Substitutions in a 75-residue minibinder against the tRNA methyltransferase TrmJ

The target is tRNA (cytidine/uridine-2'-O-)-methyltransferase TrmJ from Pseudomonadota, with this sequence: MHIAIILVETQMGENIGASARCMKNFGISDLRIVNPRDGWPNPKAENMSVGAIDIIQNAKLFGCIKSAIADLEYVYAATAAPRDMNKEYVLSKDLPDELKTKNKVGIMFGRENSGLNNEEISQAHKIVTIDTVKNFSSLNIAHSVAVIAYDIFQSHNQIRDDLASKQQLAENIELQYFYDHLFEALEGKNFFRMQEKKILMSQKIRNIFGRIDNLSKSELQILRGIITVLTKDKPNHPVK
The first parent is a minibinder with this sequence: DPLEGLSDETAQRLYRKLYAVALEARRNGTPPPYSKFSARERRIIEALADLPSDIPNVDLSNVRYMARRFLEELQ

The predicted pose of the binder on its target:
């Protein structure tokens, strides 16, 4: 999947540079600039980009949105305010699921003071919104880029191995074997008295264990071992 | 025809030169020095600024944009 960040008529070079820095933090390198208002090349954009100067120097320049998005397959317009455009919305936090089926994607960000206008939004497929408090919804453009870039980063399984512990989660078939083991043991101890009560109680028991989030294979084996120990009739005493 | 035979490599080199010269001039607060370009380079820059669309098989979008902006700053 390929992501382009598209800055439309950005008024301050500093915000372009800060946006490039945010992009590099999250592995996005395709910067597209449509008619920048503070001139190009821009010394303030270079200064603010710090270690992301390569993104600034390789940025693609365009005179209009149509040319900037021509090679993209799906384009989002980033806006803080609802618009009466009969266009679908997605929250930034939901972009990971949204992007699973997409390949060449662009996200447009507008002017610092006024954002994207309705004509510019009409060239996008969908609106993306960062969910904020109702009474203070406007974000600096570079901060908006950072939030959206971070949320996209989550979709690429980009948590490094040294920051996340991997657990082997129990497959559903292994969980079913656990229930079979448990219910057989309960039957052997006369826990169920009537067939109707067995069905209802089994559902309740499944609901109890079903609330365990991210149950691992090793944890499930512990539970089965407990059942085994508790259902032994009497220890058969091996030769000492 | 100044654009005859223009390759991606030549377009990229010209873009980087335009970028570097314009950036230094903007840092200094001066008009960009057109004298840093050869007579051949100047003809290419002027042709690119007037070019309405890219040439087949050559990506000229950045160098066309920079040529236009560079010439505007000379005025």
């Amino acid at each position: 999947m390929h992501i382009a960040i598209i800055l439309v008529e950005t008024q301050m070079g500093e915000n372009i540079g800060a946006s490039a820095r945010c992009m590099k933090n999250f592995g996005i390198s395709d910067l597209r600039i449509v008619n920048p208002r503070d001139g190009w090349p821009n010394p303030k954009a270079e200064n603010m980009s710090v270690g992301a100067i390569d993104i600034i120097q390789n940025a693609k320049l365009f005179g209009c949105i149509k040319s900037a998005i021509a090679d993209l397959e799906y384009v989002y317009a980033a806006t803080a305010a609802p618009r009466d455009m009969n266009k679908e919305y997605v929250l930034s936090k939901d972009l990971p699921d949204e992007l699973k089926t997409k390949n060449k994607v662009g996200i447009m960000f507008g002017r610092e003071n006024s954002g994207l206008n309705n004509e510019e939004i009409s060239q996008a497929h969908k609106i993306v919104t960062i969910d904020t408090v109702k009474n203070f919804s406007s974000l600096n453009i570079a901060h908006s880029v950072a939030v959206i870039a971070y949320d996209i980063f989550q979709s690429h399984n980009q948590i490094r191995d040294d920051l996340a512990s991997k657990q082997q989660l129990a497959e559903n078939i292994e969980l079913q074997y656990f229930y079979d083991h448990l219910f057989e043991a309960l039957e052997g101890k006369n826990f169920f008295r009537m067939q109707e009560k067995k069905i209802l109680m089994s559902q309740k028991i499944r609901n109890i264990f079903g609330r365990i989030d991210n149950l691992s294979k090793s944890e499930l084996q512990i539970l089965r071992g407990i059942i085994t120990v508790l259902t032994k009739d009497k220890p058969n005493h091996p030769v000492k | 025809d100044p654009l005859e035979g223009l390759s991606d490599e030549t377009a990229q080199r010209l873009y980087r030169k335009l970028y570097a010269v314009a950036l230094e001039a903007r840092r200094n607060g001066t008009p960009p020095p057109y004298s840093k370009f050869s007579a051949r380079e100047r003809r290419i820059i002027e042709a690119l600024a007037d070019l309405p669309s890219d040439i087949p098989n050559v990506d000229l979008s950045n160098v066309r944009y920079m040529a236009r902006r560079f010439l505007e700053e000379l005025q």
Every structure and every binding effect described here is a computational prediction; nothing has been measured in the laboratory.

The first mutant carries Y15W, in helix 1 of the binder. Under this variant, interaction with the target is predicted to be disfavoured, so the starting design remains the parent. Y15 rests against the target's L61. The tryptophan loses that contact and only grazes Q57 and A59, while the binder's D59 picks up a salt bridge with the target's K60. The new charge pair evidently doesn't compensate in the model. A likely reason is size: the bulkier indole seems to fit this spot less well than the tyrosine ring.

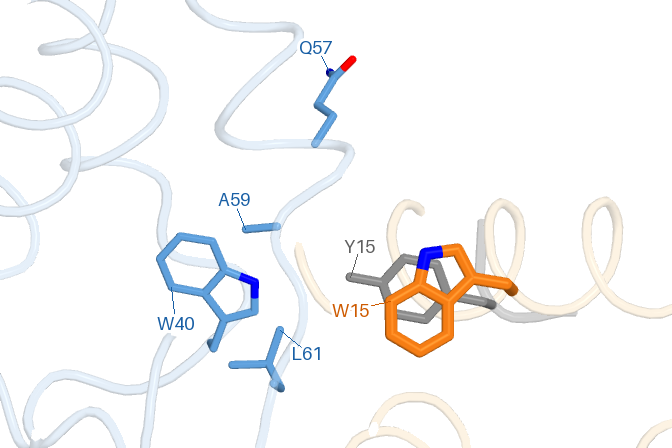
Close-up of Y15W, with the old side chain in gray, the new one in orange and target residues W40, Q57, A59 and L61 in blue. The close-ups each come from a single predicted structure, whose polar contacts are dashed; the discussion ignores those that don't recur across predictions.

The next mutant combines two substitutions in helix 3 of the binder, S61A and Y65W. Predicted binding affinity following the pair turns out higher, and the double mutant becomes the parent. S61 has only a marginal contact with the target's L61, whereas A61 sits against F62. Y65 covers L61 and F62; W65 keeps both and extends to P36 and W40. Elsewhere, Y15 loses its contact with L61 and M66 loses its contact with W40. The added nonpolar and aromatic surface probably helps, but the two changes arrive together, so neither can be given the credit.

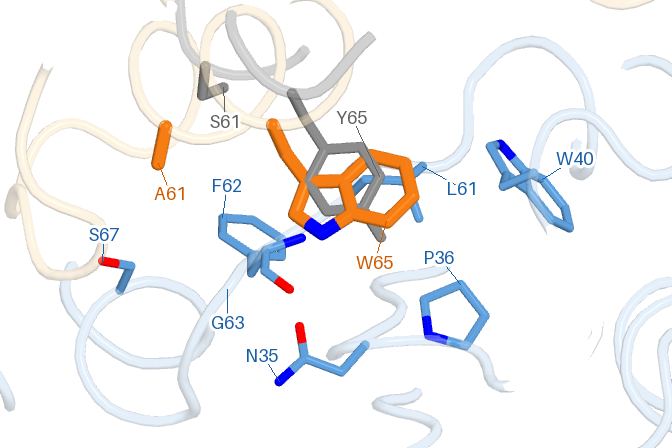
Close-up of Y65W and S61A, with target residues N35, P36, W40, L61, F62, G63 and S67.

Next comes I55Y, in the loop leading into helix 3. After this substitution, the binder likely binds more loosely, according to the prediction, and I55 stays. In the parent, the backbone of I55 makes a hydrogen bond to the target's S67. With tyrosine there, that bond is gone and only a faint contact with S67 remains. The larger, aromatic side chain may be hard to accommodate in this loop; whether the lost bond matters in itself is not clear from this mutant.

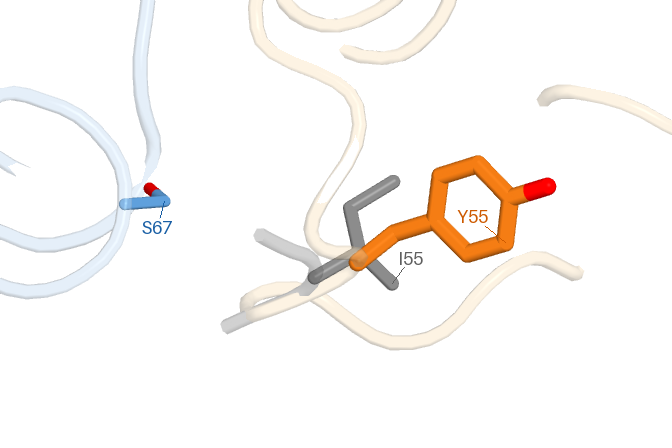
Close-up of I55Y, with target residue S67.

The following mutant is L23M, in helix 1. With it in place, binding to the target is predicted to be stronger than for the parent, and M23 is carried forward. L23 lies against the target's P41, P43 and E46. M23 keeps all three and adds N42. Methionine is still nonpolar, but longer and more flexible than leucine, which plausibly lets it cover a little more of this surface.

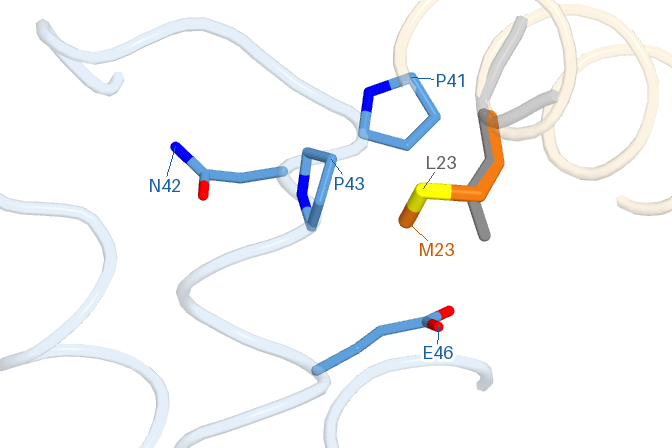
Close-up of L23M, with target residues P41, N42, P43 and E46.

W65Y now puts tyrosine back at position 65 in helix 3, while A61 and M23 stay. If this substitution were made, the binder's affinity for the target would probably be untouched, and W65 is kept. The tryptophan reaches P36, W40, L61 and F62; the tyrosine holds L61 and F62, gives up P36 and W40, and touches G63 instead. An aromatic ring of either size seems to serve here. The result also hints that the gain from the earlier pair may not rest on W65 alone.

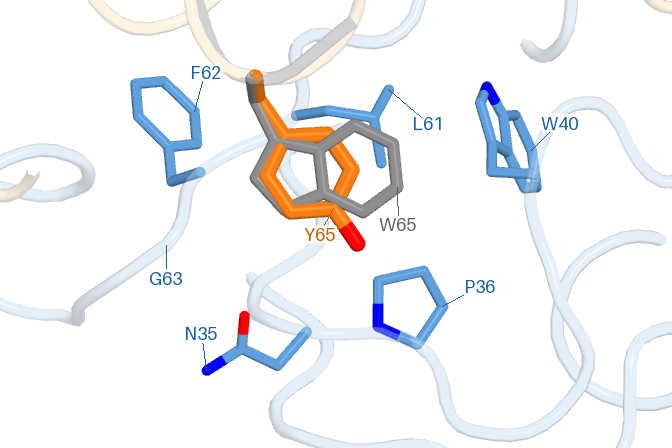
Close-up of W65Y, with target residues N35, P36, W40, L61, F62 and G63.

The next mutant is N62Q, also in helix 3. Under this variant, interaction with the target is predicted to be strongly disfavoured, so N62 remains. The asparagine sits against K60, and its side chain hydrogen-bonds to the backbone of L61. The glutamine touches both K60 and L61 and gains a hydrogen bond between its own backbone and that of L61, but the side-chain bond is lost. Glutamine carries the same amide on a longer chain, and that extra length probably misplaces it.

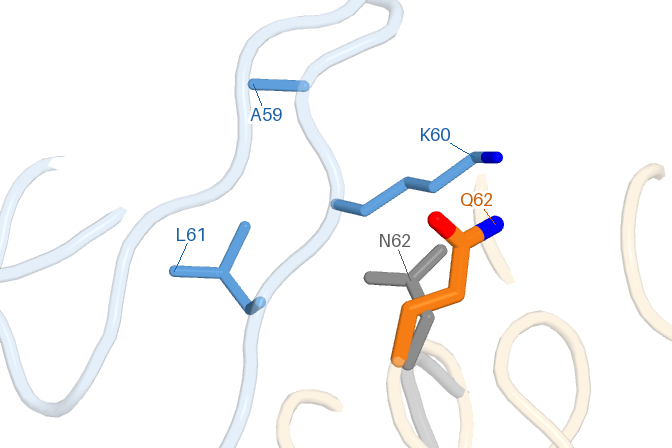
Close-up of N62Q, with target residues A59, K60 and L61.

Y19M changes a residue in the middle of helix 1. Predicted binding affinity following the substitution turns out much lower, and Y19 stays in the parent. The tyrosine lies against the target's W40, P41, E46 and Q57 and makes a hydrogen bond to E46. The methionine keeps only W40 and P41. Two contacts also vanish elsewhere: V58 with K60, and M66 with P41. Methionine has neither an aromatic ring nor a hydroxyl, so it can't replace the bond to E46, which is the likeliest source of the loss.

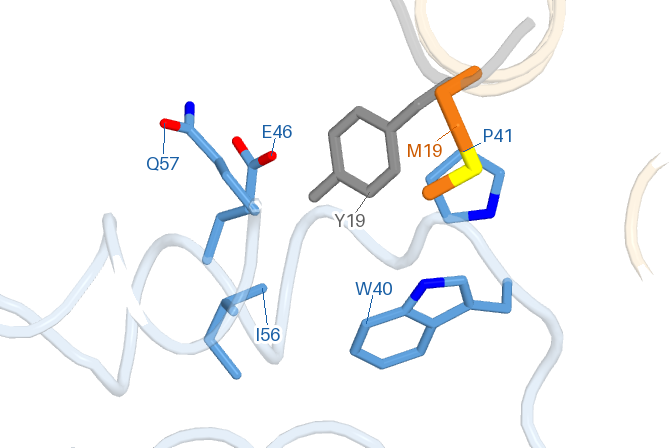
Close-up of Y19M, with target residues W40, P41, E46, I56 and Q57.

R26Y lies further along helix 1. After it, the binder likely binds as before, by the model's estimate, and the parent keeps R26. The arginine's side chain hydrogen-bonds to the backbone of P41 and rests against P43. The tyrosine retains P43 but not the hydrogen bond. Y15 regains its contact with L61, while R27 loses its contact with P43. The contacts don't settle why the lost bond costs so little.

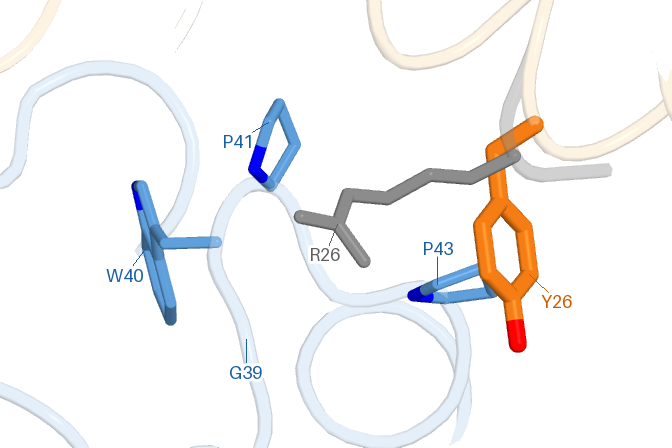
Close-up of R26Y, with target residues G39, W40, P41 and P43.

The next mutant is V58I, in helix 3. With it in place, binding to the target is predicted to be about the same as for the parent, which is left unchanged. Valine and isoleucine touch the same three target residues: K60, F62 and D71. The binder's R27 also gains a hydrogen bond to the target's N47, with no visible benefit. The two side chains are both nonpolar and differ by a single carbon, which fits the small effect.

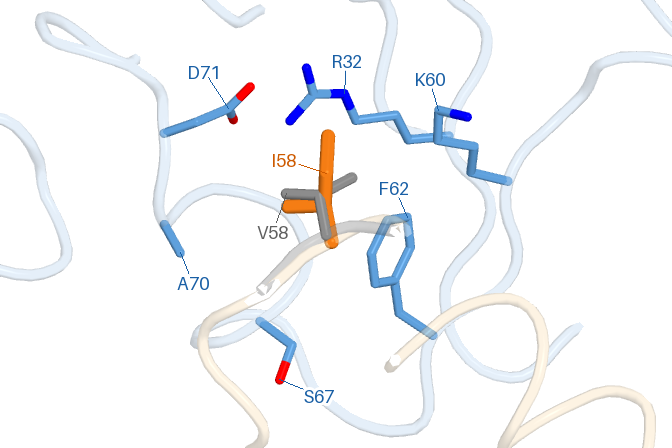
Close-up of V58I, with target residues R32, K60, F62, S67, A70 and D71.

W65I returns to position 65, this time with an aliphatic side chain. If this substitution were made, binding would probably be compromised, so W65 stays. I65 touches L61, F62 and G63 but loses P36 and W40. Elsewhere, R27 gains a hydrogen bond to N47, the backbone bond from I55 to S67 disappears, and V58 loses K60. Tyrosine at this position touches the same three residues as isoleucine without a predicted penalty, so the missing aromatic ring is a reasonable suspect.

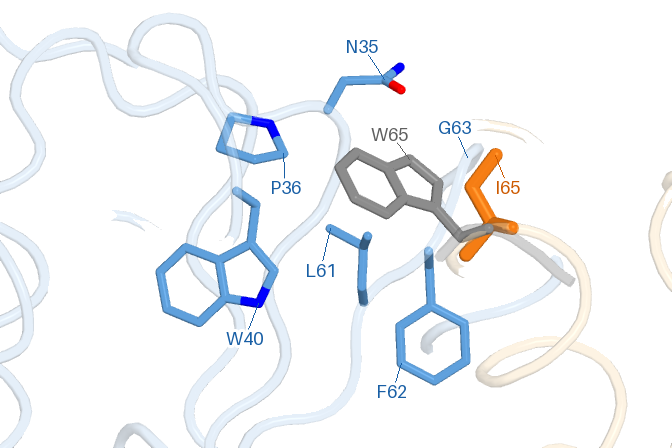
Close-up of W65I, with target residues N35, P36, W40, L61, F62 and G63.

N62T revisits position 62 with a smaller, branched side chain. Under this variant, interaction with the target is predicted to be favoured, and T62 enters the parent. Its side chain keeps a hydrogen bond to the backbone of L61, its backbone forms a second one with L61, and it touches L61 as well as K60. Around it, Y15 rests against L61 again, S53 meets G63, and W65 hydrogen-bonds to N35. In exchange, Y15 gives up a hydrogen bond to the backbone of A59 and V58 loses D71. Glutamine also had the backbone bond here, so the side-chain bond appears to be what matters.

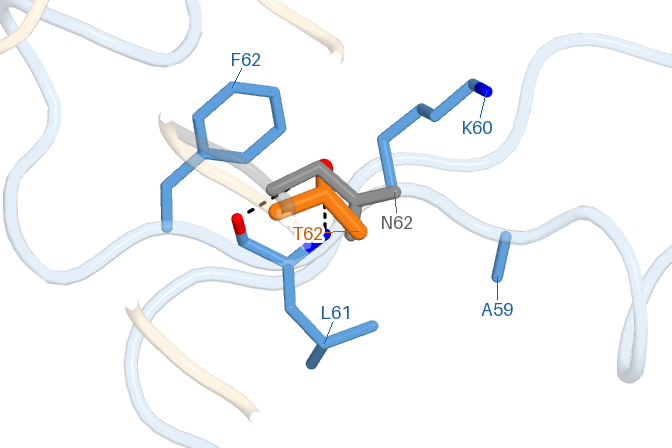
Close-up of N62T, with target residues A59, K60, L61 and F62.

M66H is next, near the end of the interface in helix 3. Predicted binding affinity following it turns out lower, and M66 stays. The methionine sits against W40 and P41; the histidine only skims W40, P41 and L61. Y15 loses both its hydrogen bond to W40 and its contact with L61, and S53 loses G63. Histidine is more polar than methionine, probably a poorer match for this largely nonpolar patch.

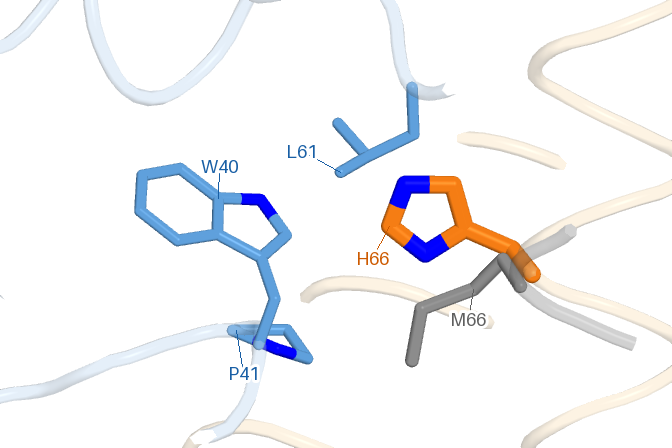
Close-up of M66H, with target residues W40, P41 and L61.

The next mutant pairs Y15W with I55V. After both substitutions, the binder likely binds more loosely, so the model suggests, and neither is kept. Y15 hydrogen-bonds to W40 and rests against L61; W15 lies against the target's Q57 and N58 instead. V55 keeps the backbone hydrogen bond to S67. Several contacts appear elsewhere: R16 with the target's N58, the backbone of D54 with S67, and V58 with D71. They don't rescue the mutant, and the pair alone can't show which change is at fault.

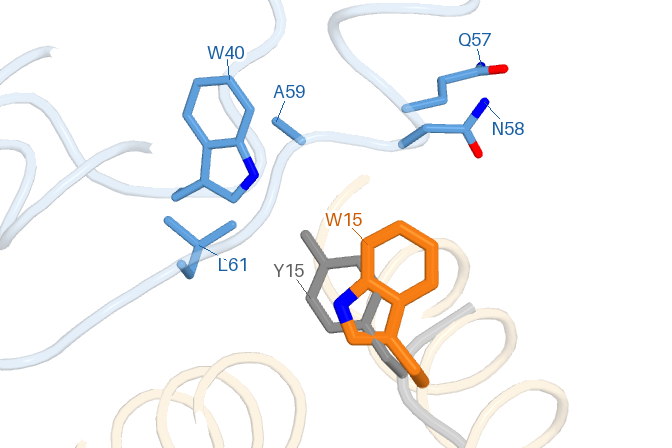
Close-up of Y15W in this double mutant, with target residues W40, Q57, N58, A59 and L61.

I55V is then made by itself. With it in place, binding to the target is predicted to be about the same as for the parent, which keeps I55. The backbone hydrogen bond to S67 is lost, and V55 touches S67 only lightly. Since the effect is neutral even so, that bond seems dispensable, and the trouble with tyrosine here more likely comes from its bulk or its ring.

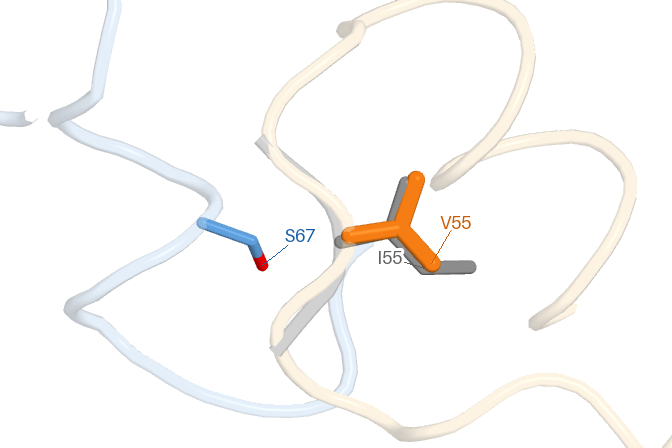
Close-up of I55V, with target residue S67.

Y15W is also made by itself on this parent. If it were adopted, binding would probably be compromised, and Y15 stays. W15 has only slight contacts with Q57, A59 and L61, and the hydrogen bond to W40 is gone. R16 gains a hydrogen bond to the target's N58 and V58 gains D71, but Y19 loses W40, S53 loses G63 and W65 loses its bond to N35. As before, the larger ring seems to suit this spot poorly.

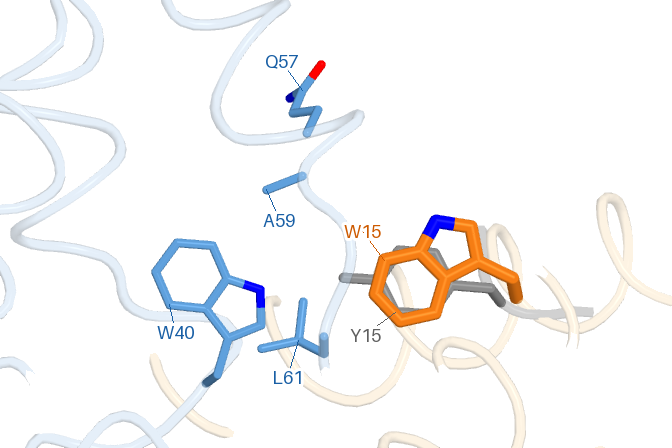
Close-up of Y15W on its own, with target residues W40, Q57, A59 and L61.

The best design overall is therefore the parent carrying L23M, S61A, N62T and Y65W, predicted to bind far better than the starting design: DPLEGLSDETAQRLYRKLYAVAMEARRNGTPPPYSKFSARERRIIEALADLPSDIPNVDLATVRWMARRFLEELQ

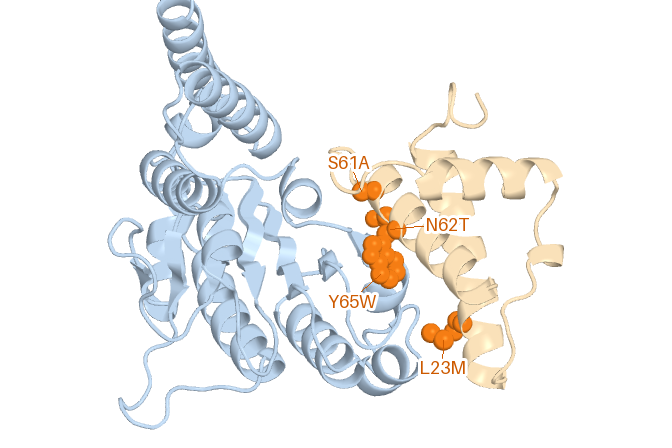
The whole final complex, with the target in pale blue, the binder in pale orange and the side chains that differ from the start as orange spheres.

Taken together, the predictions favor a binder that lays two helices over a largely nonpolar surface, centred on the target's W40, P41, L61 and F62, and adds a few well-placed polar contacts. On helix 1, position 19 wants a tyrosine, which covers W40 and P41 and also bonds to E46; methionine does only part of that job. Position 15 also favors tyrosine, and tryptophan is predicted to be worse in every background tried. Position 23 suits a long, flexible, nonpolar side chain beside P41, N42, P43 and E46. Position 26 tolerates either arginine or tyrosine.

On helix 3, position 62 needs a short side chain that can hydrogen-bond to the backbone of L61: threonine looks best, asparagine is serviceable and glutamine should be avoided. Position 65 wants an aromatic ring, tyrosine or tryptophan, rather than isoleucine. Position 66 favors methionine over histidine against W40 and P41. Position 58 accepts valine or isoleucine. Alanine at position 61 belongs to a favorable pair, but its own share is unknown. In the loop before this helix, position 55 accepts isoleucine or valine but not tyrosine.

The salt bridge between R27 and the target's E46 is present in both the first and the final design, but R27 is never varied, so its importance remains untested. More generally, a newly gained contact is not a reliable sign of improvement: several mutants gain hydrogen bonds or a salt bridge and are still predicted to bind no better, or worse.